Nanobody substitutions against a Pseudomonas MobA-like NTP transferase domain-containing protein

A helical proline, with arginines and small nonpolar side chains nearby, marks the site where this nanobody is modelled to sit. The target is a MobA-like NTP transferase domain-containing protein from Pseudomonas, possibly a single domain of it. Every structure and outcome here is computed, and none rests on a measurement.

Target sequence: MFALVLAAGRSRRFDGDKRKALLPCGRTLLTACLETAGKVFTETGVVLREDDEVQTLGIPSKVTIIRCKHADLGMGHSLAAGIAAALNSSADAVAILLADMPWIEPQTLRDLARLADPQRIALPMHEGQRGHPVIIGRRFWPRLLALEGDQGAKALITNNPAFCDVMNCDDPGVLRDADTRSALAIACRQHLTAGRD

Starting nanobody: EVQLVESGGGLVQPGGSLTLSCAASGFTFSIFFMAWYRQAPGKKRELVAGILDDGGTYYMDSVKGRFTISRDNAKNSVYLQMNSLRAEDTAVYYCAALDEVTTGKQYWGQGTLVTVSS

The two are predicted to dock like this:
Amino acid sequence: MFALVLAAGRSRRFDGDKRKALLPCGRTLLTACLETAGKVFTETGVVLREDDEVQTLGIPSKVTIIRCKHADLGMGHSLAAGIAAALNSSADAVAILLADMPWIEPQTLRDLARLADPQRIALPMHEGQRGHPVIIGRRFWPRLLALEGDQGAKALITNNPAFCDVMNCDDPGVLRDADTRSALAIACRQHLTAGRD
Amino acid sequence: EVQLVESGGGLVQPGGSLTLSCAASGFTFSIFFMAWYRQAPGKKRELVAGILDDGGTYYMDSVKGRFTISRDNAKNSVYLQMNSLRAEDTAVYYCAALDEVTTGKQYWGQGTLVTVSS
């Protein structure tokens, strides 16, 4: 299984580089996402912009760096670049993770990984809402390789319901992202107080 | 039965051009994804380029800007135009057909040899 963390987007609604924002544990958002993926998946790659200075991003040494030349043209280019890199592995499925979603429980990722199949798609659902990550079997990679612009995997999922395995879960982290500094602060306070008192 | 027959391989000098062709039969060509793979001596078979049923294309970075994939549904054929050829493009090139819609099965041709050498 290859985990692909998409991290080439711009932090439009976030004051500063969202990838470098600190969690209470002292790790950045990006480092936290990559470390969690590394605990679950045997291979991990991160998609970055062509001009990113990698040494400033705190990327663990075992993570494959994937540079996307056209990342500013949209998410579809970042995803296509990531899938092209996954072709160099022996993986039959790819888990697509977003770099601003560090609160997904490792057990949720493990449960999703058990559904991985080269002919199928797997995704989580929490409280009736489809979440992240999405695991996409090798059968569907040609459609991802051809993506351009700001399109993601949504059309692939919508057009192939017979091949989708939806896992209901009690993990709100599959829906939780950090779009703004205020959203990040709220999520961090909730995490610190969970399991206290 | 599915058959894929490649042609157009040969010996070419660096910087030269070749066009590979693949004639297909035994399936509904217009709804299949078509691709070219290549295998250099001692290496794994690798994807070069692909074309979807709707005409969307993709290329590996090593060939972007030099190679062009196209299809002609009326002739049940897929083509690979190879320009600015380099020694590292030397390989056996395979036509592939993917039934993405139903079975997910991939079919292969027998291959055509391309040698780029002075």

Numbering runs sequentially along each chain and follows no antibody scheme. The proline is target P142, and the binder surrounds it with F33 in CDR1, L52 and Y58 in CDR2, and L98 in CDR3. Binder framework residues L47 and M60 rest on target L87. In CDR3, E100 and T102 make backbone hydrogen bonds to target R139, and E100 forms a salt bridge with target R143.

It seems from the model that L52N, placed in CDR2 of the starting design, is unfavorable to binding. The leucine lies against target P142 and A146, whereas the mutant cannot be placed on the target with confidence. A polar amide probably makes a poor partner for these nonpolar side chains.

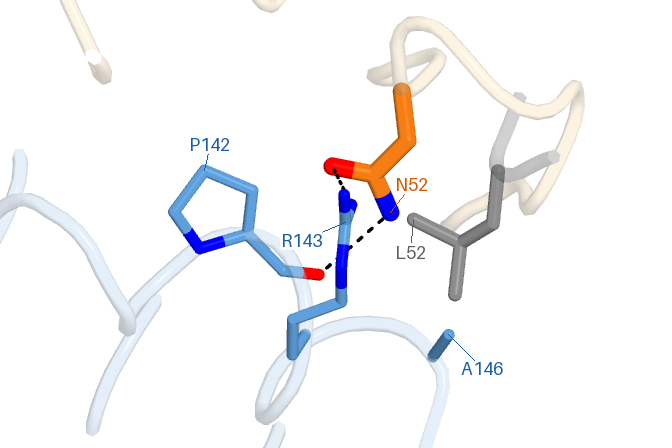
Binder L52N is shown with target P142, R143 and A146, with the old side chain gray, the new one orange and target residues blue. These views use one predicted model apiece and draw its polar contacts as dashes; a bond that most other predictions lack is treated as absent in the text.

Applied to this binder, L98F in CDR3 is predicted to be roughly neutral for binding. The leucine touches target P142, while the larger phenylalanine meets target L87 in a shifted pose. Binder F33 trades target R143 for L145, and binder L47 gains target A84 and L145, but binder L52 and Y58 lose target A146 and P142, respectively. Gains and losses appear to cancel, and the substitution is not kept.

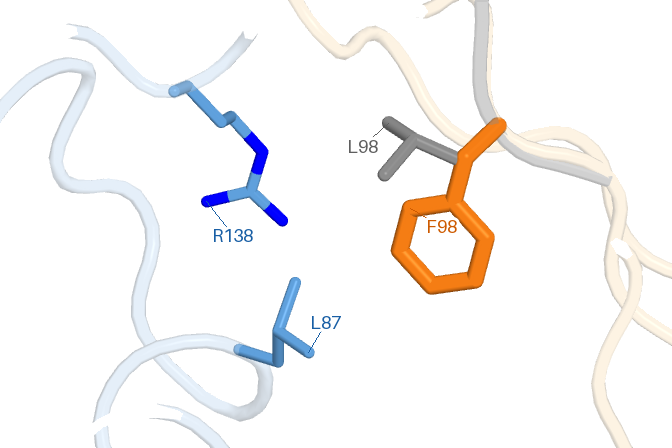
Binder L98F is shown with target L87 and R138, the old binder overlaid on the new pose.

Predicted binding under V101W, also in CDR3, is greatly impaired. The valine only grazes target R139 and F163, and with tryptophan no reliable pose emerges. The indole may be too bulky for this part of the loop.

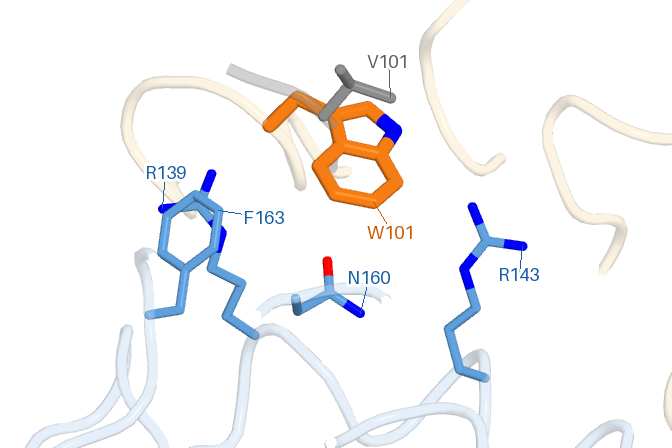
Binder V101W is shown with target R139, R143, N160 and F163.

Per the model, D99N in CDR3 probably impairs recognition of the target severely. The aspartate has only marginal contact with target R139, yet removing its charge leaves the binder's placement uncertain. The contacts do not explain this, though the carboxylate might help shape the loop.

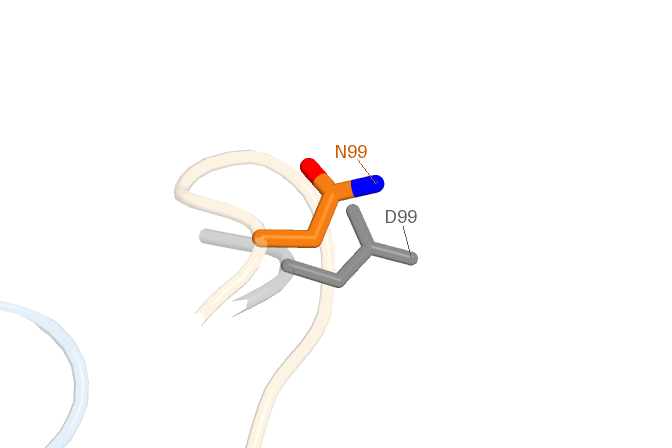
Binder D99N is shown with the mutant overlaid on the earlier pose and no target residue near enough to draw.

F33E in CDR1 leaves the predicted hold on the target far looser than that of the running best. The phenylalanine covers target P142 and R143, and the glutamate mutant has no dependable pose. Although an acid could in principle pair with the arginine, it apparently cannot replace a ring lying against the proline. The starting design remains the running best.

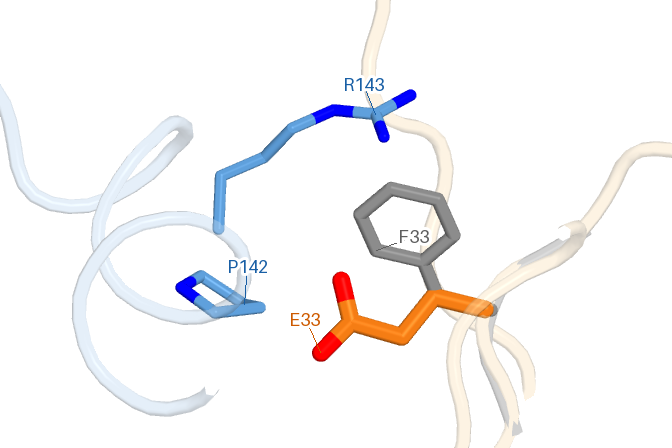
Binder F33E is shown with target P142 and R143, the mutant overlaid on the earlier pose.

It seems that Q106I, placed in CDR3 of the running best, is favorable to predicted binding. The glutamine has no lasting target contact, while the isoleucine lies against target R138, plausibly along the nonpolar stretch of its side chain. The pose shifts, so that binder Y37 hydrogen-bonds to the backbone of target L87, binder L47 reaches target A84, and binder F33 moves from target R143 to L145. Binder L52 loses target A146, and binder Y58 loses target P142. The benefit may come from this reseating as well as from the new contact. Q106I is carried forward.

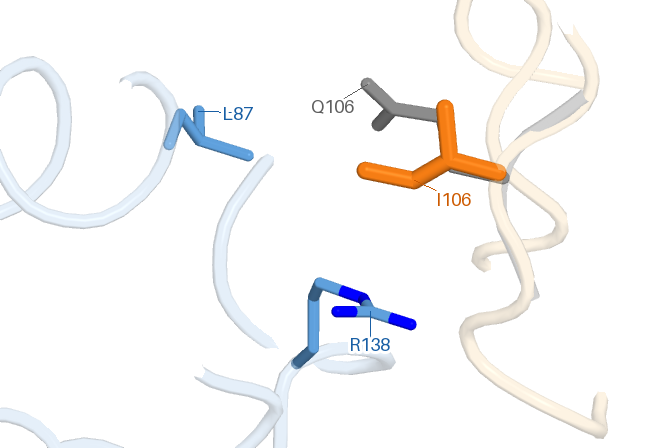
Binder Q106I is shown with target L87 and R138, the old binder overlaid on the new pose.

Applied to this updated binder, G104Y in CDR3 is predicted to be highly detrimental to binding. The glycine makes a backbone hydrogen bond to target R138, which the tyrosine exchanges for packing against target P118. Hydrogen bonds involving the backbone also disappear between binder Y37 and target L87, binder L47 and target N88, and binder V101 and target R139. A large side chain here probably keeps the binder from seating closely.

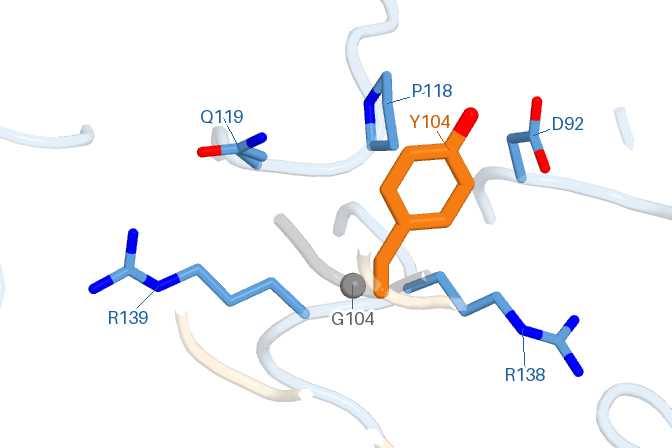
Binder G104Y is shown with target D92, P118, Q119, R138 and R139.

Modelled binding under the neighboring substitution T103L is sharply impaired. The threonine brushes target P118 and Q119, and the leucine presses more fully against both, but binder E100 and V101 lose their backbone hydrogen bonds to target R139. The added packing seems a poor exchange for those bonds.

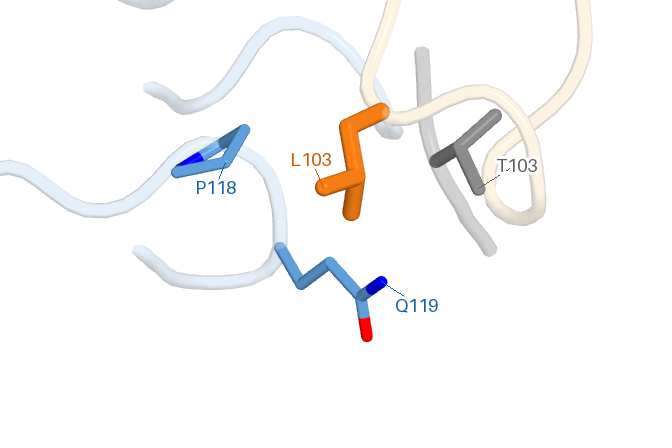
Binder T103L is shown with target P118 and Q119, the old binder overlaid on the new pose.

Per the model, E100D in CDR3 probably enhances recognition of the target by a wide margin. The glutamate has a backbone hydrogen bond to target R139, packing against target P142 and a salt bridge with target R143. The aspartate retains only the packing, so the contacts do not account for the gain. One possibility is that the shorter acid suits the loop's conformation better. E100D joins Q106I in the running best.

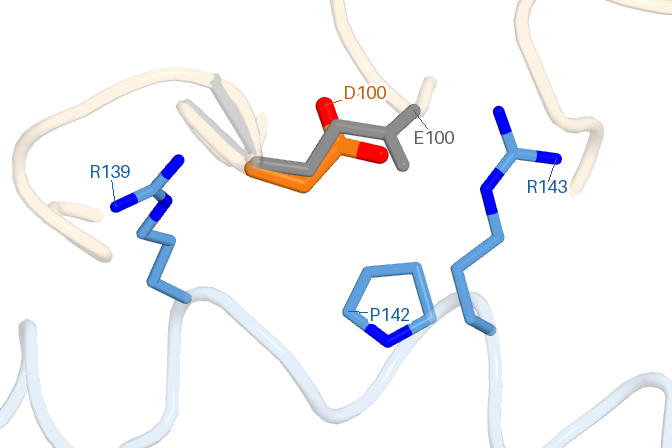
Binder E100D is shown with target R139, P142 and R143.

L52N, tried again in this new background, leaves the computed hold on the target much looser. Both leucine and asparagine touch target P142, so the difference probably lies in the chemistry of the contact. As before, a nonpolar side chain appears to suit the proline ring better than an amide does.

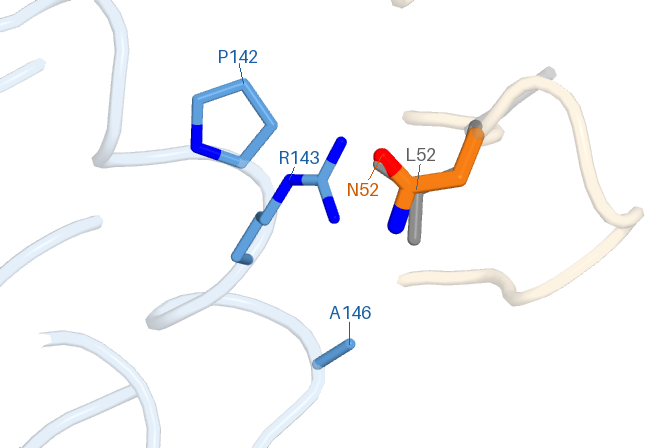
Binder L52N is shown with target P142, R143 and A146.

It seems that I31T, placed in CDR1 of the running best, is strongly unfavorable to predicted binding. Neither residue keeps a steady contact with the target, so the interface offers no direct explanation. An effect on the loop that carries binder F33 is conceivable.

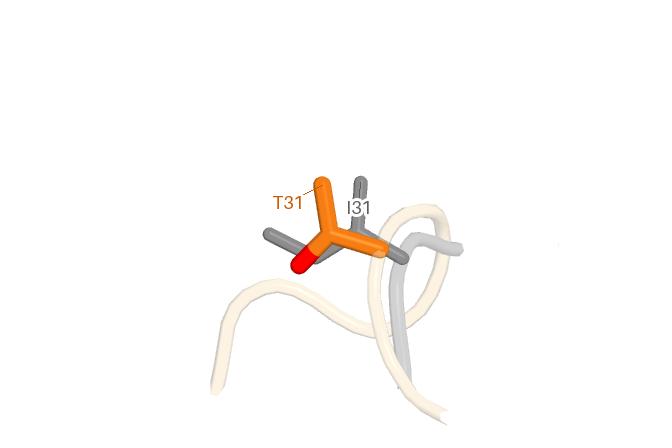
Binder I31T is shown with no target residue near enough to draw.

Applied to this binder, L98I is predicted to be detrimental to binding. The CDR3 leucine now sits against target R138 and P142, whereas isoleucine only skims target L87 and P142. Binder D61 gains a hydrogen bond to the backbone of target K69, apparently without making up the loss. Branching next to the backbone may fit less well here, as both leucine and the tolerated phenylalanine branch farther out.

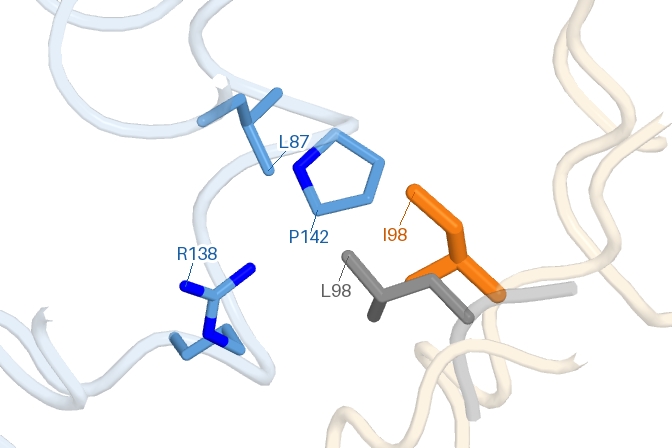
Binder L98I is shown with target L87, R138 and P142.

Expected binding under D54H in CDR2 is essentially preserved. Neither side chain engages the target consistently, which may be why losing the charge matters little. The running best keeps its aspartate.

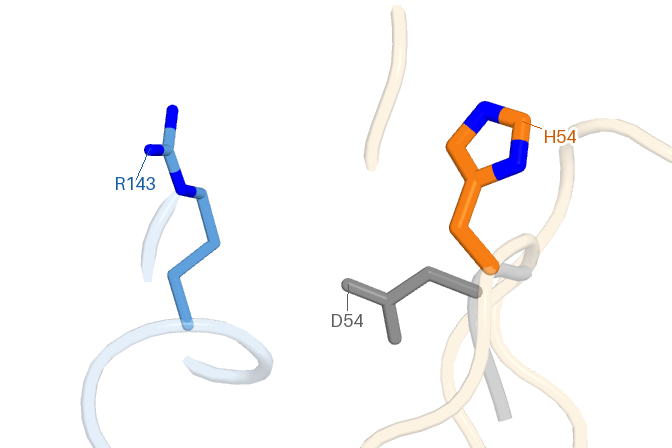
Binder D54H is shown with target R143.

Per the model, G56R in CDR2 probably enhances recognition of the target. The glycine makes no stable contact, while the arginine reaches target A146 and packs against it. It also brings a positive charge close to target R143, a cost that the added packing presumably outweighs. G56R is carried forward.

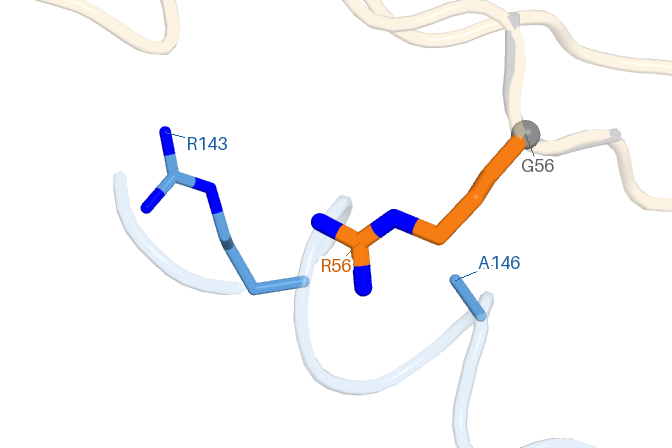
Binder G56R is shown with target R143 and A146.

T103S in CDR3 leaves the predicted hold on the target about as it was. Serine, like threonine, makes only glancing contact with target P118 and Q119. Taken with T103L, this suggests that the position suits a small polar residue. The threonine stays.

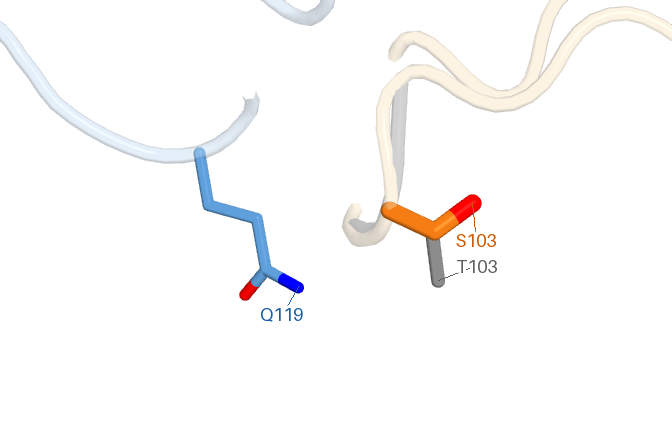
Binder T103S is shown with target Q119.

The best design overall is G56R+E100D+Q106I. It is predicted to bind far better than the starting nanobody, and its interface is modelled with confidence.

Final nanobody: EVQLVESGGGLVQPGGSLTLSCAASGFTFSIFFMAWYRQAPGKKRELVAGILDDGRTYYMDSVKGRFTISRDNAKNSVYLQMNSLRAEDTAVYYCAALDDVTTGKIYWGQGTLVTVSS

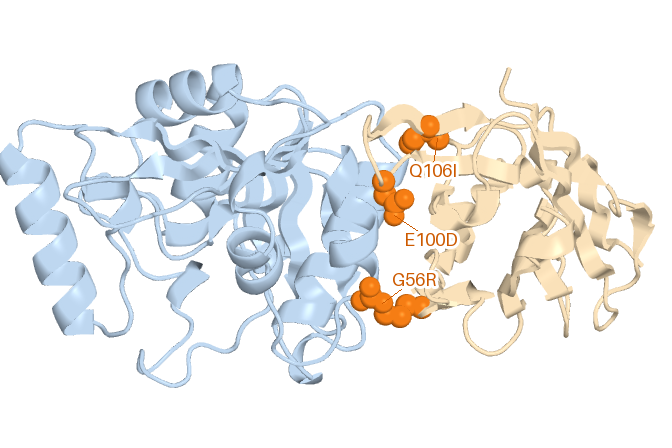
The final complex is shown with the target pale blue, the binder pale orange and the side chains of G56R, E100D and Q106I as orange spheres.

The predictions favor a binder that covers target P142 with nonpolar side chains: a ring at binder F33, leucine at L52, and leucine or perhaps phenylalanine at L98. Binder L47 and Y58 extend this cover to target A84 and L145, while binder Y37 bonds to the backbone of target L87. Around that core, they favor isoleucine at binder position 106 against target R138, the shorter acid at 100, and arginine at 56 reaching target A146.

They also favor a CDR3 that keeps the backbone hydrogen bonds from binder V101 to target R139 and from binder G104 to target R138. The binder changes they argue against are added bulk at 101, 103 or 104, polar replacements at 33 or 52, and isoleucine at 98. Binder I31 and D99 are best retained as well, since the substitution tried at each is predicted to weaken binding greatly even though they have little or no contact with the target.